The starting design is a 67-residue minibinder that lays its beta strands and their connecting loops across a largely helical surface of a response regulator transcription factor from an unclassified member of the Bacillus cereus group. The structures here are models, so every effect on binding is a prediction rather than a measurement.

Target sequence: LHPDIANALLSQTLPVEEKEEEPSIQVDVLTARENEVLQLLAKGMSNKEIASVLVITEKTVKAHVSSILSKLNLSDRTQAALYAVKSGIV

Starting binder: SMEIRINENIVIEFDEDTVPFFAKEGATEEEVREVARRLGYDPERLRFLYFDDPDDPYAFVAIPENQ

The binder's central strands cover the target helix that runs from Lys59 to Lys71. To one side, acidic binder residues meet the target's Arg33 and Lys59, and the binder's N-terminus reaches a target loop containing Val55 and Ile56. Each step alters the reference, meaning the best design so far, and a change is carried forward only if its design becomes the new reference.

The first step is F51E, on the binder's fourth strand, where Phe51 rests against the target's Lys62. Predicted binding is about the same. The glutamate forms a salt bridge with that lysine, apparently an even trade for the ring's contact.

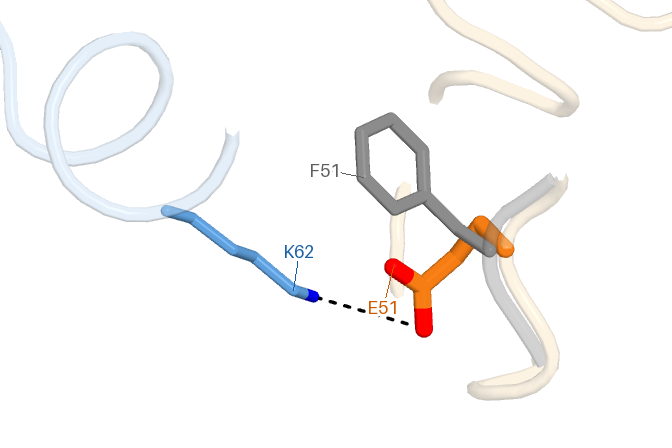
F51E beside the target's Lys62, with the old binder laid onto the new pose, the old side chain in gray, the new one in orange and the target's residue in blue. Dashes in these pictures mark polar contacts in a single prediction; a bond that most other predictions lack is treated as absent in the text.

Next come E3Y and E13M together. Glu3, on the first strand, and Glu13, on the second, both form salt bridges with the target's Lys59, and Glu13 also hydrogen-bonds to the target's Thr57 and Thr60. Predicted binding is much weaker, and the model finds no reliable placement for the binder. Losing this polar network is a plausible cause, though the two changes cannot be separated.

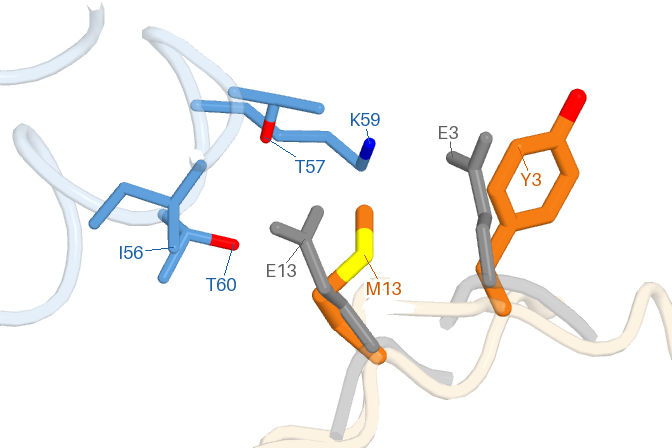
E3Y and E13M laid onto the earlier pose, with the target's Ile56, Thr57, Lys59 and Thr60.

D17E is then paired with R47F. Asp17, in a loop, only grazes the target's Thr31 and Arg33. Arg47, on the fourth strand, forms a salt bridge with the target's Asp28, hydrogen-bonds to its Ser70 and lies against its Lys71. The pair is expected to hurt badly. Phe47 touches the target's Ser67, Ser70 and Lys71 but cannot supply the polar bonds, while Glu17 meets the target's Arg33 at the price of approaching its like-charged Glu36. The whole binder shifts, and either change could be responsible.

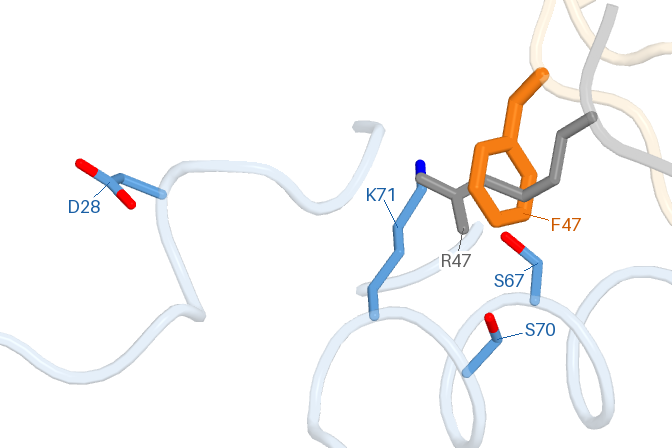
R47F with the target's Asp28, Ser67, Ser70 and Lys71.

R47K alters that same arginine alone, keeping its positive charge. This is predicted to impair binding. Lysine retains the hydrogen bond to the target's Ser70 but loses the contacts with Asp28 and Lys71, which suggests that arginine's reach and broad guanidinium group matter beyond charge.

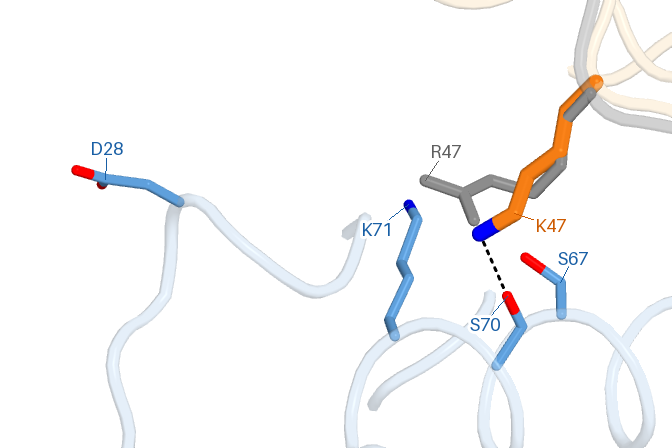
R47K with the target's Asp28, Ser67, Ser70 and Lys71.

With E3N, a shorter, neutral amide replaces the glutamate that pairs with the target's Lys59. Predicted binding is far weaker. Asn3 hardly reaches the lysine, and the binder's Ser1 loses its hold on the target's Val55 and Ile56. Asparagine is often a poor fit for strands and may unsettle this edge of the binder, so the missing salt bridge need not be the cause.

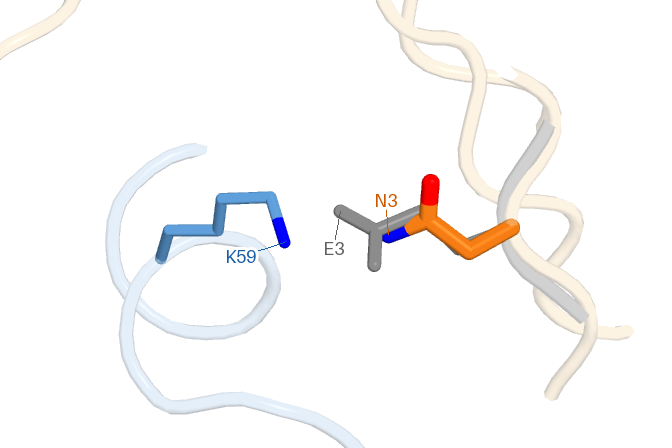
E3N beside the target's Lys59, with the old binder laid onto the new pose.

Y58D changes a loop tyrosine that leans on the target's Lys59. The change is expected to hurt severely, and no dependable bound arrangement emerges. An acid beside a lysine looks attractive on paper, but the ring's cover over the lysine's long hydrocarbon stem may be worth more.

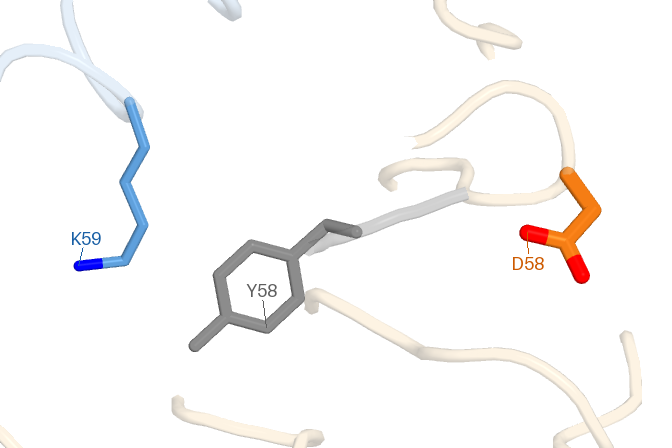
Y58D laid onto the earlier pose, with the target's Lys59.

P64Y falls on the fifth strand, where Pro64 has no lasting contact with the target. Predicted binding is stronger, and this design becomes the reference. Tyr64 makes no lasting contact either, but the neighboring Glu65 now touches the target's Thr31 and forms a salt bridge with its Lys71, despite sitting near its Glu34. The binder's Ser1 gives up its backbone hydrogen bond to the target's Val55. The benefit is probably indirect: removing proline's backbone constraint may let the strand end settle against the target.

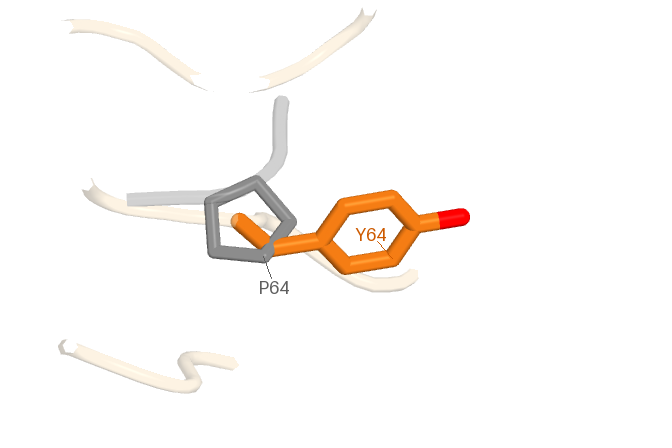
P64Y, with no target residue close enough to be drawn.

E13L removes the carboxylate that links the target's Thr57, Lys59 and Thr60. It is predicted to impair binding greatly. Leucine touches Lys59 and Thr60 but offers neither hydrogen bonds nor a salt bridge, and nearby contacts rearrange. Because this change stands alone, it is good evidence that the site prefers a polar partner.

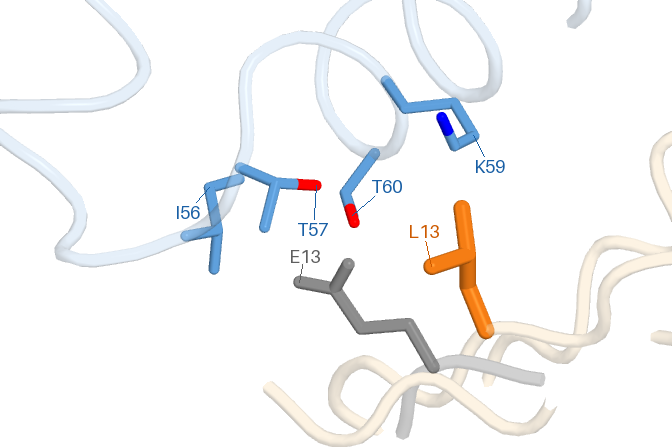
E13L with the target's Ile56, Thr57, Lys59 and Thr60.

E3K reverses the charge of the other glutamate paired with the target's Lys59. Predicted binding is essentially unchanged. Lys3 makes no persistent target contact, while the binder's Glu13 lies more closely against Lys59. The Glu3 salt bridge therefore seems dispensable, and the contacts do not fully explain why asparagine fares so much worse than lysine.

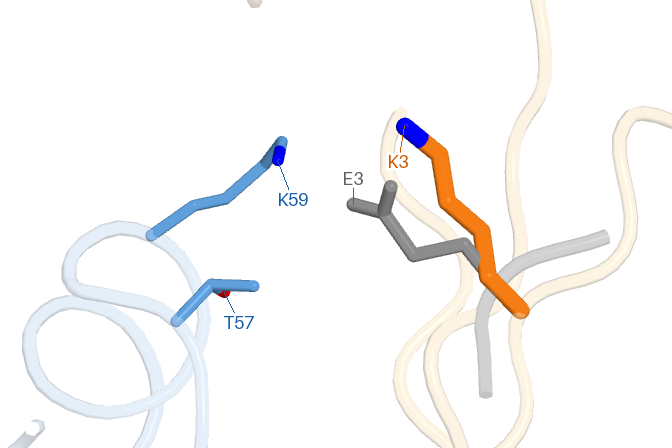
E3K with the target's Thr57 and Lys59.

On the third strand, T18G strips away a side chain that rests on the target's His64. This is expected to hurt. Glycine leaves the histidine untouched, and although the binder's Asp17 gains a hydrogen bond to the target's Thr31, contacts with the target's Ile56 and Ser70 are lost. A more flexible strand may matter as much as the missing side chain.

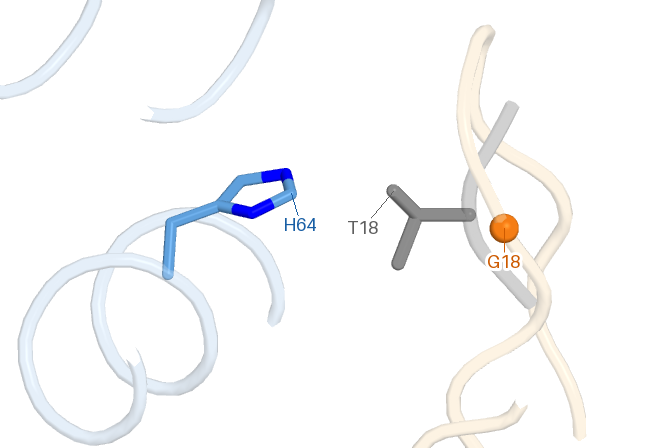
T18G beside the target's His64.

Farther along that strand, F22I replaces a ring that spans the target's Lys59, Thr60 and Ala63. Predicted binding is much weaker. Isoleucine reaches only Lys59, so being hydrophobic is apparently not enough to cover this patch.

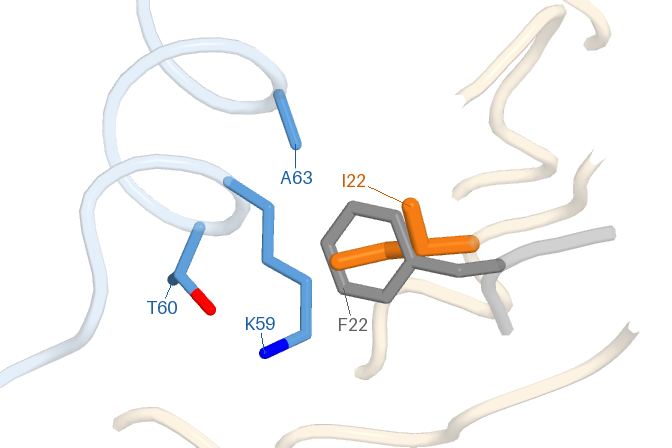
F22I with the target's Lys59, Thr60 and Ala63.

F22Y keeps the ring over the same patch and adds a hydroxyl. It is predicted to impair binding sharply, leaving the binder without a trustworthy placement. One possibility is that the hydroxyl finds neither room nor a hydrogen-bond partner.

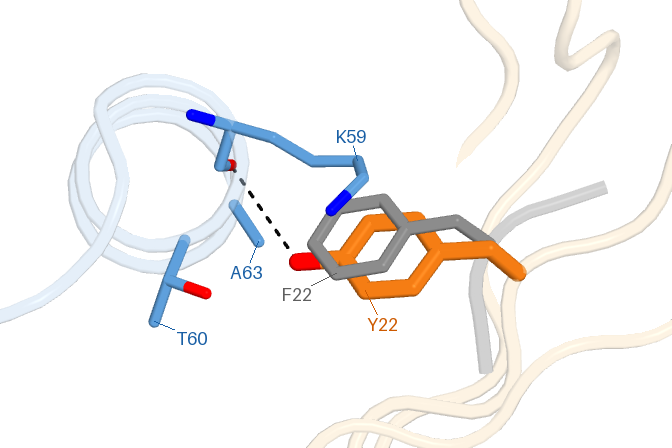
F22Y with the target's Lys59, Thr60 and Ala63.

F22W enlarges that ring and comes with R47S. In the current reference, Arg47 hydrogen-bonds to the target's Ser67 and Ser70 and lies along its like-charged Lys71. Together the changes are expected to hurt a great deal. Trp22 touches the target's Lys59 and Ala63 but not Thr60, and Ser47 falls out of contact. Both positions have been sensitive on their own, so neither can take all the blame.

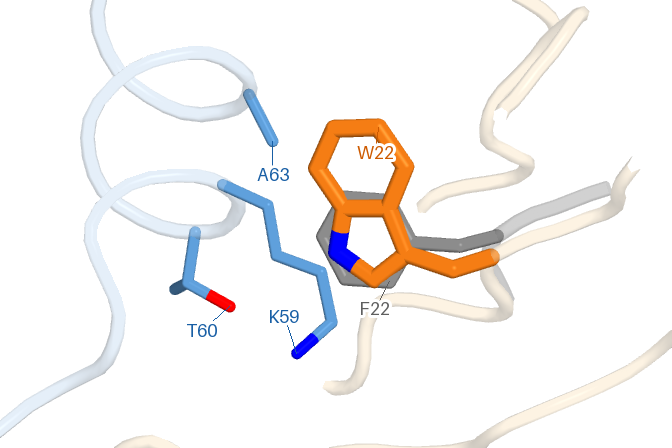
F22W with the target's Lys59, Thr60 and Ala63.

F51S and Y58Q replace the rings lying against the target's Lys62 and Lys59, respectively. Predicted binding is weaker. Neither new side chain keeps a steady contact, and the binder's Glu13 loses its salt bridge to Lys59. Earlier single changes make Tyr58 the likelier source of the loss, without settling it.

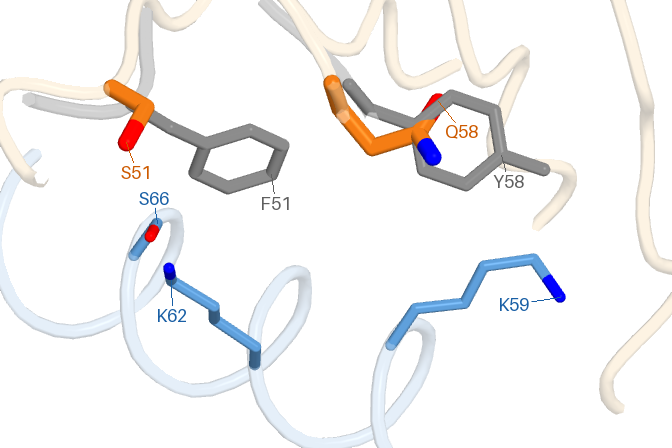
F51S and Y58Q with the target's Lys59, Lys62 and Ser66.

P20F and D42P arrive together. Pro20, on the third strand, just brushes the target's Thr60, while Asp42 sits in a loop with no regular target contact. The pair is predicted to improve binding, and both changes enter the reference. Phe20 spreads over the target's Thr60, Ala63 and His64, although the binder's Thr18 loses touch with His64 and Glu13 gives up some contacts. The ring plausibly fills space that proline left open, but Pro42, still away from the target, could contribute by stiffening its loop.

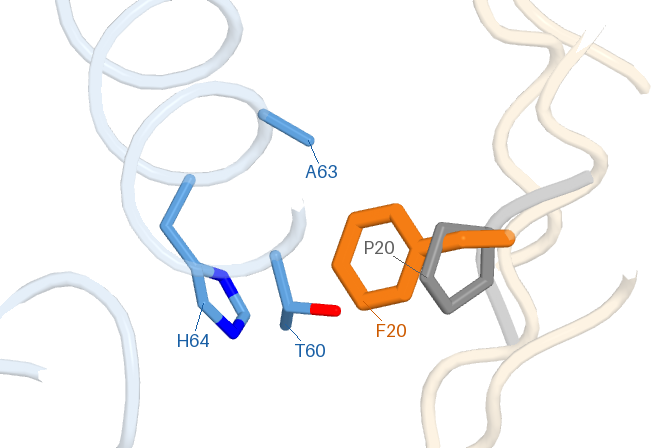
P20F with the target's Thr60, Ala63 and His64.

D15S and E16R alter adjacent acids, on the second strand and the following loop, that both form salt bridges with the target's Arg33. Asp15 also touches the target's Ile56 and hydrogen-bonds to its His64. Predicted binding is weaker for this pair. Ser15 hydrogen-bonds to Arg33 and His64, while Arg16 gains a salt bridge with the target's Glu36 but puts positive charge beside Arg33. The new bridge seems poor compensation for leaving Arg33 without its acidic partners.

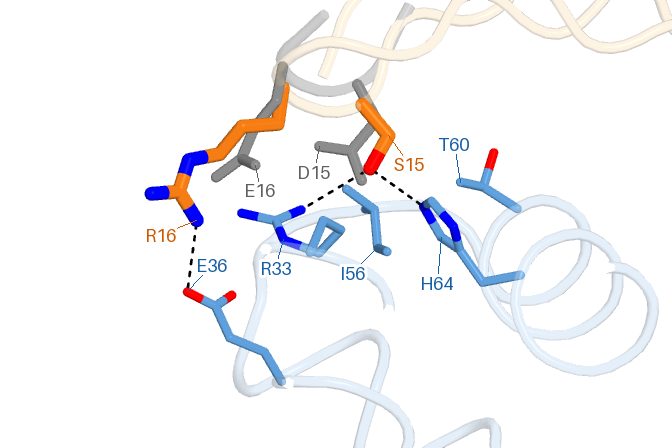
D15S and E16R with the target's Arg33, Glu36, Ile56, Thr60 and His64.

F51Q puts a neutral amide in place of the ring against the target's Lys62. It is expected to make little difference. Glutamine only skims the target's Lys62 and Ser66, so this binder position appears to contribute little.

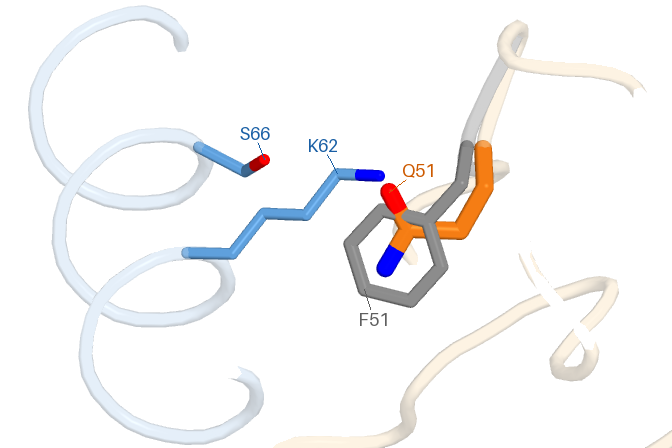
F51Q with the target's Lys62 and Ser66.

E16D shortens an acid paired with the target's Arg33, and F20P removes the ring over its Thr60, Ala63 and His64. The combination is predicted to impair binding. Asp16 scarcely reaches Arg33 and Pro20 scarcely reaches Thr60, while the binder's Glu13 and Thr18 recover their earlier contacts. This fits a useful role for Phe20, but the lost salt bridge could also explain it.

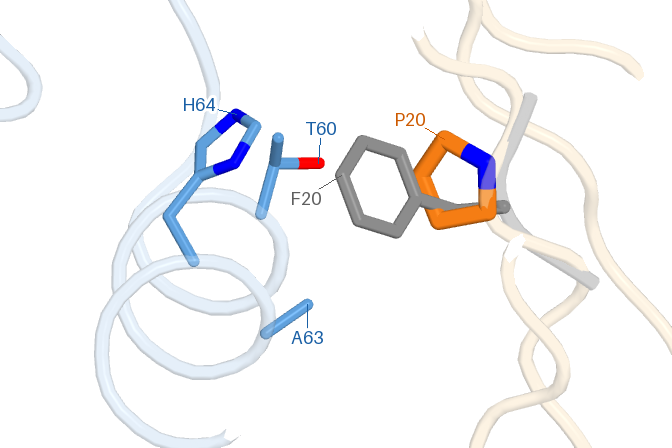
F20P with the target's Thr60, Ala63 and His64.

F22L and Y58N replace the rings that flank the target's Lys59, with Phe22 also covering its Ala63. Predicted binding is weaker. Leu22 keeps only the Lys59 contact, Asn58 keeps none, and the binder's Val61 loses touch with Ala63. Reduced cover over the helix is a likely reason, though each change's share is unknown.

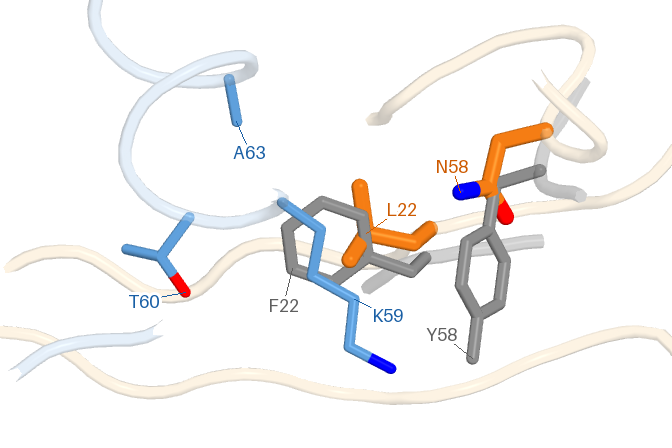
F22L and Y58N with the target's Lys59, Thr60 and Ala63.

The best design overall carries P20F, D42P and P64Y. Its predicted binding is much stronger than that of the starting design, and its interface is modeled with confidence.

Final binder: SMEIRINENIVIEFDEDTVFFFAKEGATEEEVREVARRLGYPPERLRFLYFDDPDDPYAFVAIYENQ

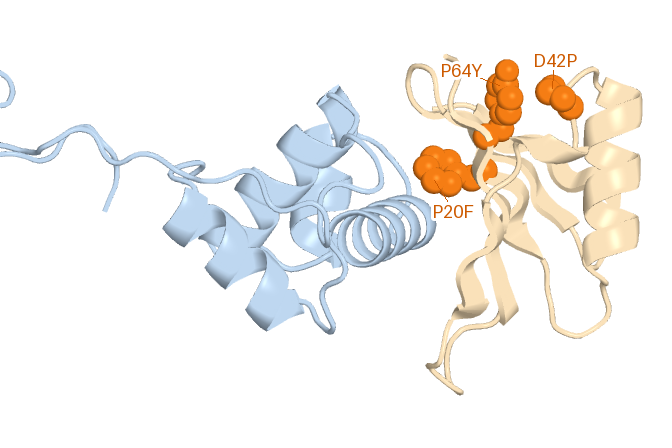
The whole final complex, with the target in pale blue, the binder in pale orange and the side chains that differ from the start as orange spheres.

For this target, the predictions favor an aromatic center surrounded by well-placed polar groups. On the binder, they favor phenylalanine at 22 over the target's Lys59 and Ala63, tyrosine at 58 against Lys59, and probably phenylalanine at 20 over Thr60, Ala63 and His64. Around these, they favor Glu13 for the target's Thr57, Lys59 and Thr60, Arg47 near its Ser67 and Lys71, and, on evidence from paired changes, Asp15 and Glu16 facing its Arg33. Tyrosine in place of proline at 64 is also favored, possibly because it lets Glu65 reach the target's Lys71.

Binder position 51 tolerates glutamate or glutamine, and position 3 tolerates lysine but not asparagine. The predictions argue against a hydrophobic residue at 13, glycine at 18, aspartate at 58, and even conservative-looking replacements for Phe22 or Arg47.